A phenylalanine in a loop, two places from a leucine and close to a strand open to backbone pairing, marked this site on a lipocalin-like domain-containing protein from Alistipes.

Target sequence: MKKHTTISIALLALLCCACEEKQVGGDWDFHDAYILDGENLIEAHGYTVELPAQQCTVDLQIVSSGIYNQQSIDLDHFGMNLPDAISVTLTKKLEEAEIYDYTVDSWGVVHKDRPRYLQTVSISAKQNAFKLPRIVKFRIWTPGALDSSAADITVRQAGTK

Starting minibinder, 63 residues: MSFFEIIKLLKELEGDNYDIYVFSAEYDGEEAPAVVIIDKKSGKETYIVFKGDKIDIFEDDEN

Structure prediction before any mutation:
Amino acid sequence: MKKHTTISIALLALLCCACEEKQVGGDWDFHDAYILDGENLIEAHGYTVELPAQQCTVDLQIVSSGIYNQQSIDLDHFGMNLPDAISVTLTKKLEEAEIYDYTVDSWGVVHKDRPRYLQTVSISAKQNAFKLPRIVKFRIWTPGALDSSAADITVRQAGTK
Amino acid sequence: MSFFEIIKLLKELEGDNYDIYVFSAEYDGEEAPAVVIIDKKSGKETYIVFKGDKIDIFEDDEN
């Protein structure tokens, strides 16, 4: 009796129900970005990076289908007079990236021709000398099977007390 | 008066006497557009926060 067969059938049924929304039109999970925190993967879309008021730089370790270049990062500097107050830089390029793992589809199948890469995105902030916390949003584009995936990340920099 | 109209007027004032900064801020637990006007001589900071149809204005003298 094969235990793998039994597990695969149950997992397949659950994934089919859960992934129907993601599988429309051949969409693949490998185009989603994740923040690596220790051994945990946290969905990058909707993530908030908390920064102190002081000048700082923080690194995000991103697991994704690939961040091609700096133009894959869209930064929204809503009306700022100092557009470089917060900057987001692709500091580990795709051609330098290690393969983290391989894409697993909604059926549980590992696709060894679709690696996920580990890259670094650095967030640099000048001091926020103002009383109110500063909000800056950016989007990371990654390639996908039918459409590019996007992760929207919020940077919240504390105000000065 | 709209946020855009206020920014246009404030940009006309920016220069010798005032510095003007515009950014998205957190205010009362929500994201809102904000403007800070700094009087260059006194260092006094005036905050203008755009809460939908309403505007909150407050000052901070702690330079």

No binding was measured; all structures and outcomes here were computed predictions.

The starting design served as parent, the best design so far, against which mutants were compared. Its first strand paired with target P133 and I135, while its sheet covered F130 and L132. Below, mutated positions belong to the binder and the residues they touched to the target.

K11Q+Y21W+P33W+F58L changed contacts with F130 (Y21), F78 (P33) and L132 (F58); K11 had no steady partner. The mutant was predicted to bind more loosely than the parent. The pose shifted: W21 kept F130 and W33 met M80, but L58 only grazed L132 and binder Y27 lost it. Poorer coverage of that leucine may have been the cost.

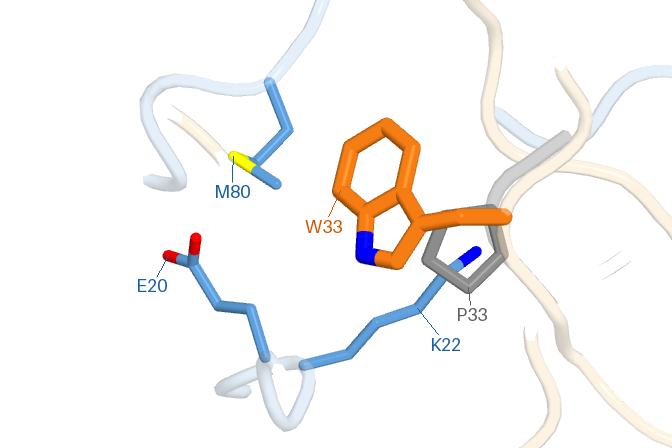
P33W near target E20, K22 and M80, with the old side chain gray, the new orange and target residues blue. Dashes in these pictures mark polar contacts in a single prediction; the discussion ignores those that don't recur across predictions.

V22P+F23M+V36I altered F23, which lay against F130, L132 and R134, and V36, against F130; V22 had no stable contact. Predicted binding was greatly weakened. No reliable pose emerged, leaving the three effects unresolved.

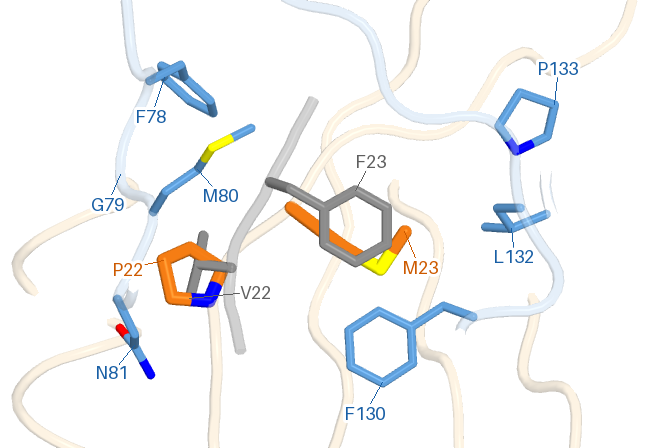
F23M and V22P overlaid on the parent's pose, near target M80, F130 and L132.

In E12K+S24M+D60V, E12 had no regular partner, S24 had paired backbones with I135, and D60 had formed a salt bridge with K131. The mutant modelled as a severely compromised binder. Valine could not keep the bridge, but without a dependable pose the cause stayed unknown.

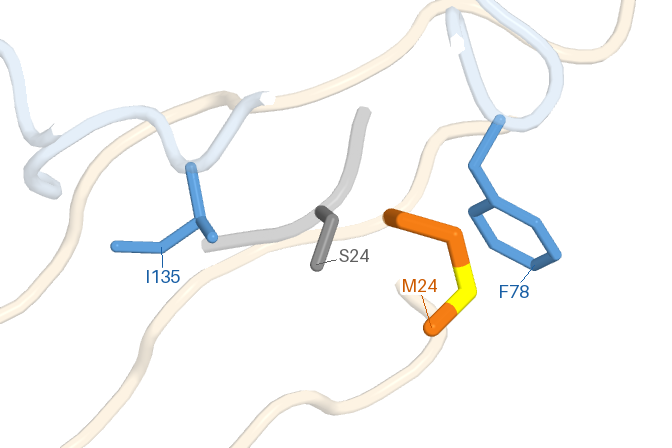
S24M overlaid on the parent's pose, near target F78 and I135.

I20M+F23Y+E26D+E31Q changed noncontacting I20, F23 beside F130 and L132, and two glutamates, E26 bridging to R156 and E31 to K137. Affinity was expected to fall sharply. The complex could not be placed confidently. Shortening one acid and neutralizing the other plausibly disrupted both salt bridges.

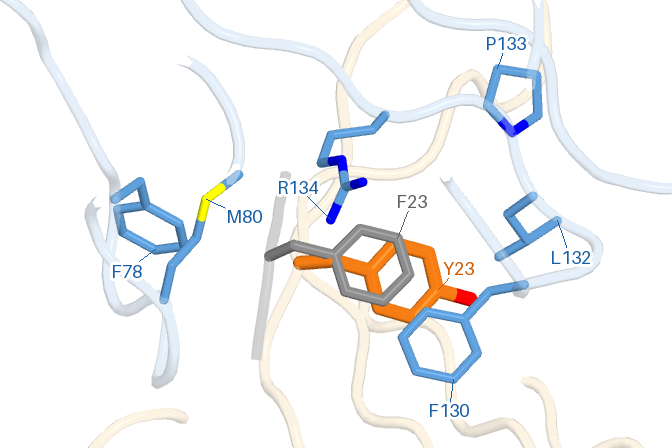
F23Y overlaid on the parent's pose, near target F130, L132 and R134.

Of the residues replaced in V22P+F23M+I48V, only F23 steadily touched the target, at F130, L132 and R134. This was a large predicted loss for binding. Again no pose was reliable, casting suspicion on the repeated V22P+F23M pair without isolating either mutation.

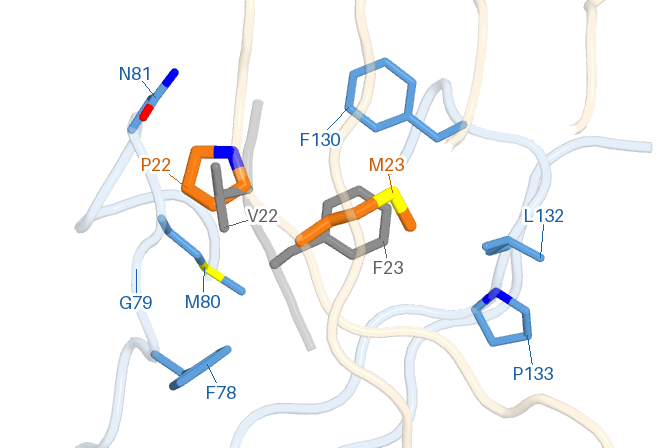
F23M and V22P overlaid on the parent's pose, near target N81, F130 and L132.

E14D+V22P+D60E altered two residues without steady contacts, plus the D60 bridge to K131. The mutant was predicted to be looser than the parent. P22 brushed M80 and L82, E60 found no lasting partner, and binder S24 stopped packing against I135. Proline, which lacks a backbone NH, may have disturbed the pairing strand.

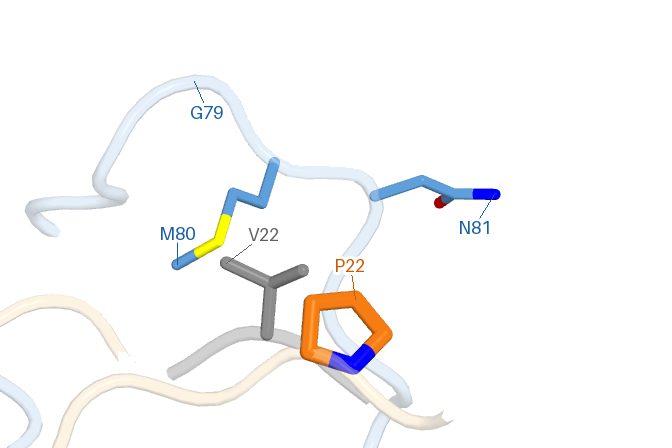
V22P near target G79, M80 and N81.

A25K+V36A+F58Q replaced A25 and F58, both against L132, and V36, against F130. Computed binding was much weakened. No trustworthy pose remained, perhaps because two polar side chains now faced a leucine and F130 had less cover.

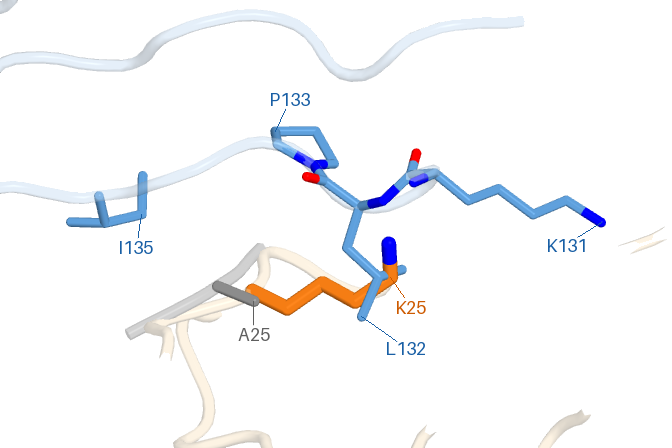
A25K overlaid on the parent's pose, near target K131, L132 and P133.

I20A+S24W+A25I changed noncontacting I20, S24 opposite I135, and A25 against L132. It modelled as a badly compromised binder. The pose was uncertain; added bulk may have held the paired strands apart.

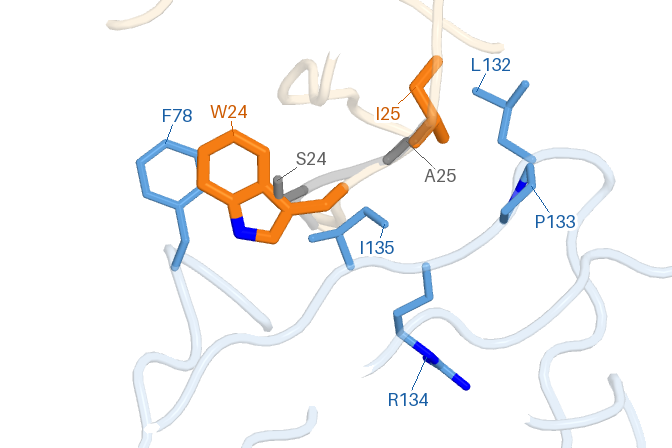
S24W and A25I overlaid on the parent's pose, near target L132 and I135.

In E14S+A25Q+Y27K+V49A, A25 and Y27 had rested on L132, V49 had grazed it, and E14 had no steady partner. Expected affinity dropped steeply. No convincing complex formed, consistent with L132 preferring nonpolar neighbors.

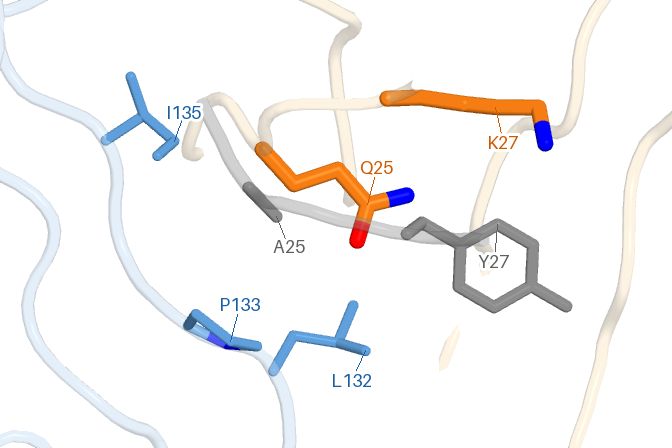
A25Q and Y27K overlaid on the parent's pose, near target L132 and P133.

E14H+F23A+A25D+E31K altered noncontacting E14, F23 and A25 around L132, and E31, which bridged to K137. It was a heavy predicted loss. With no reliable pose, the suspects included lost packing, an acid beside leucine, and repulsion between lysines.

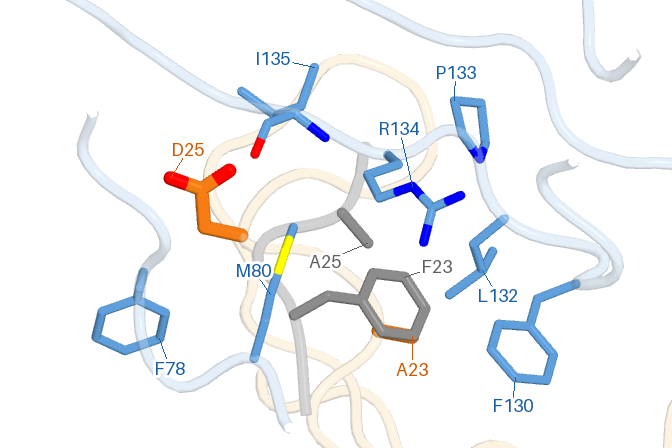
F23A and A25D overlaid on the parent's pose, near target F130, L132 and R134.

F3N+F23M+S24M changed F3, which grazed F78, F23 against F130, L132 and R134, and S24 opposite I135. The mutant was predicted to bind more tightly and became the parent. N3 still grazed F78, M23 kept F130 and R134, and M24 preserved the backbone bond and packing with I135. Binder I7 gained F78 and V22 gained M80. Flexible methionines may have let the surfaces settle together, although each had appeared in unsuccessful combinations, so neither earned the credit alone.

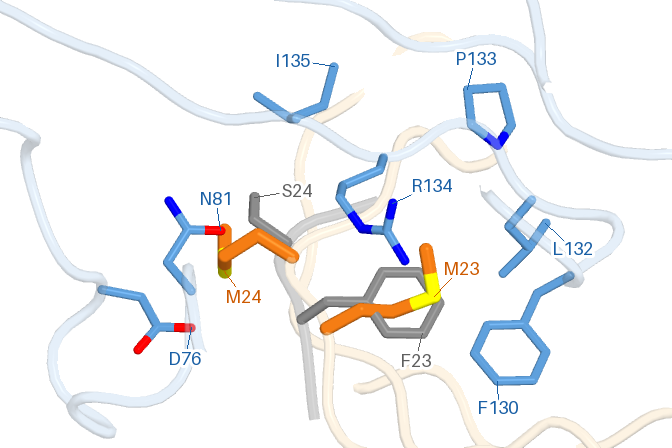
F23M and S24M near target F130, R134 and I135.

E5K+M24L+V36K+F58Y replaced noncontacting E5 and the partners of I135 (M24), F130 (V36) and L132 (F58). Predicted binding was far weaker than in the new parent. No pose was dependable; a charged lysine against F130 was one plausible cause.

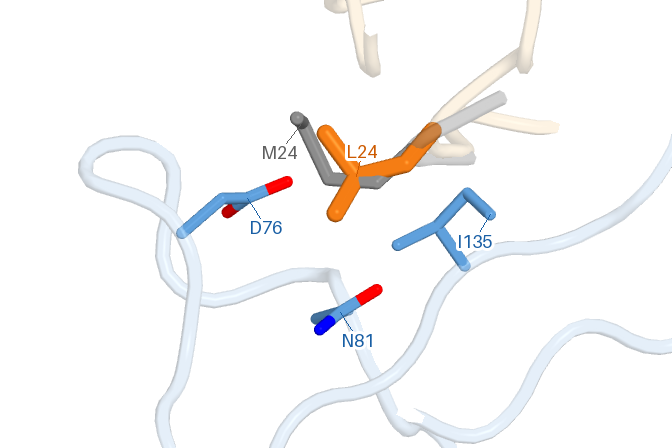
M24L overlaid on the parent's pose, near target D76, N81 and I135.

F4E+V22P+M23Q changed contacts with F78 (F4), M80 (V22), and F130 and R134 (M23). It modelled as a greatly compromised binder. The pose moved, E4 and binder I7 lost F78, P22 only brushed M80 and N81, and Q23 kept just R134. The polar replacements probably gave up useful hydrophobic packing.

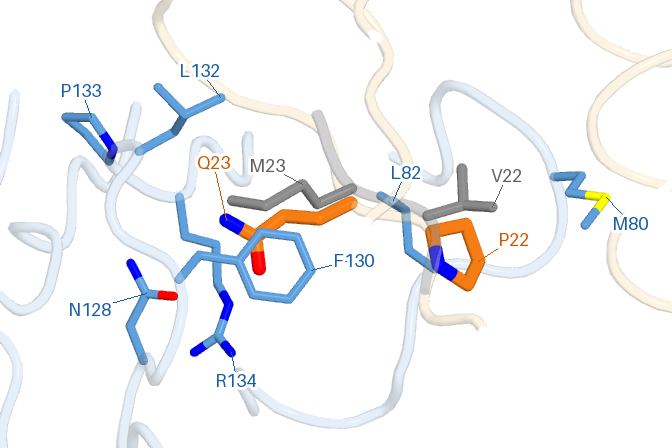
M23Q and V22P near target M80, F130 and R134.

In Y21L+P33A+V36L+E62D, Y21 and V36 had touched F130, P33 had touched F78, and E62 had skimmed K131. Affinity was expected to decrease markedly. Both leucines reached F130, but A33 and D62 had no steady contacts, binder I7 lost F78, and binder Y47 and F58 stopped packing against L132. Reshaping around F130 may have loosened the neighboring fit.

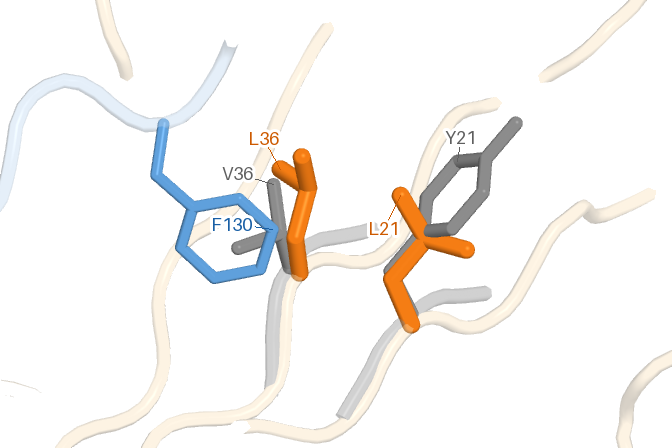
Y21L and V36L near target F130.

N17R+V22P+D60V altered noncontacting N17, V22 against M80, and the D60 bridge to K131. It was roughly neutral for predicted binding and was not kept. P22 met M80 and L82 and V60 lay against K131, while binder I7 and P33 lost F78. Proline was thus tolerable here, and the salt bridge apparently dispensable.

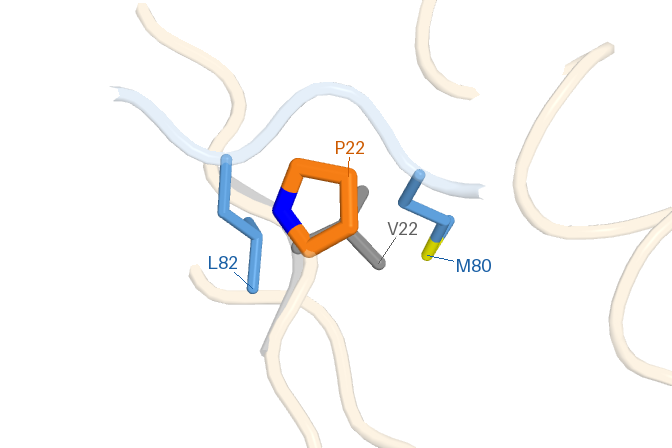
V22P near target M80 and L82.

M23F+A25Y+E31M replaced M23 against F130 and R134, A25 against L132, and E31, which touched I135 and bridged to K137. The mutant was predicted to be far looser than the parent. No reliable pose emerged. Phenylalanine had fitted originally, so crowding by Y25 or loss of the bridge seemed likelier causes.

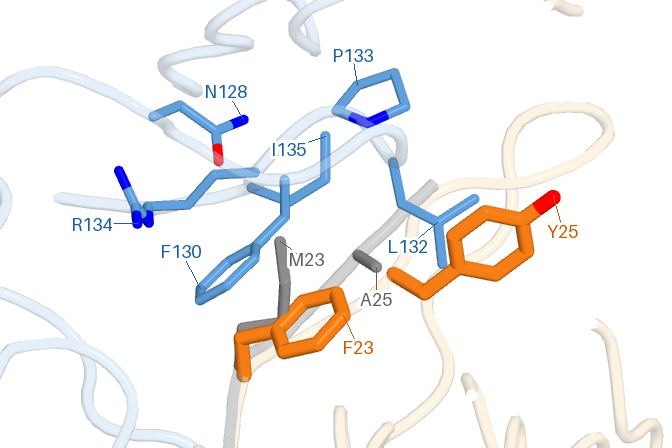
M23F and A25Y overlaid on the parent's pose, near target F130, L132 and R134.

V22I+V36I+I38V+D60V changed V22 against M80, V36 against F130, I38 at the fringe of F130, and D60, bridged to K131. Predicted binding improved, and all four mutations were kept. I22 reached L82, I36 held F130, V38 still grazed it, and V60 lay against K131. Binder P33 gained M80 and E45 gained F130, while I7 and P33 lost F78 and M23 lost F130. Slightly larger branched side chains may have filled the interface better, though none was tested alone.

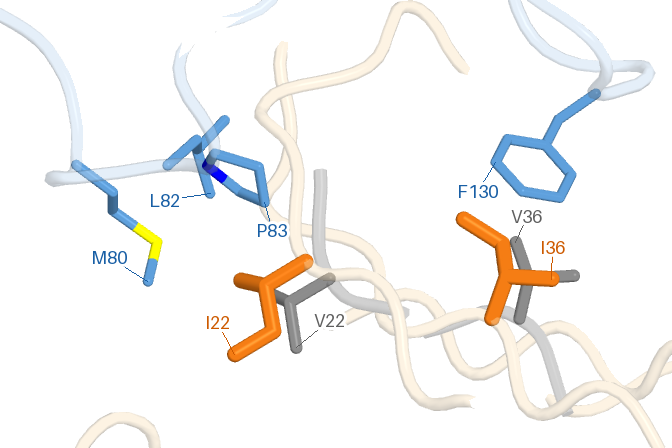
V22I and V36I near target M80, L82 and F130.

The best design overall carried F3N+V22I+F23M+S24M+V36I+I38V+D60V. It had a confidently modelled interface and was predicted to bind far better than the start.

Final sequence: MSNFEIIKLLKELEGDNYDIYIMMAEYDGEEAPAVIIVDKKSGKETYIVFKGDKIDIFEVDEN

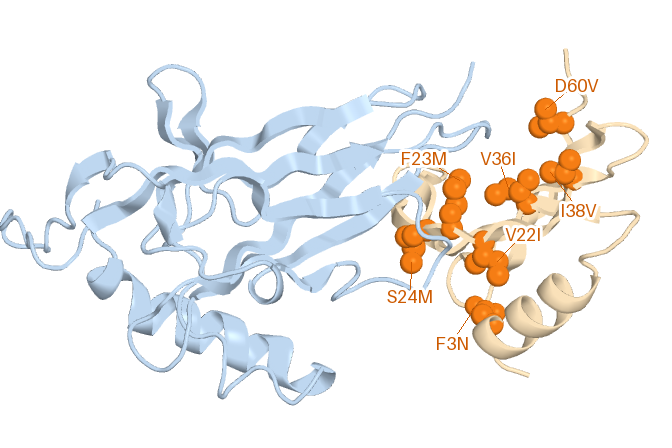
The final complex, with the target pale blue, the binder pale orange and side chains differing from the start as orange spheres.

The predictions favored a strand pairing with target P133 and I135 through binder positions 26 and 24, surrounded by hydrophobic packing. Target F130 suited aromatic Y21 and Y47 and branched I36. L132 suited flexible M23, small A25, and the rings of Y27, Y47 and F58. The M80 and L82 loop took nonpolar F4, I7, I22, M24 and P33. Binder glutamates 26 and 31 complemented R156 and K137, whereas valine at 60 sufficed for K131.

The combinations to avoid put bulk or charge at 25, added polar groups to the packing around F130 and L132, or altered those two glutamates. Because mutations always came in groups, these preferences remained inferences.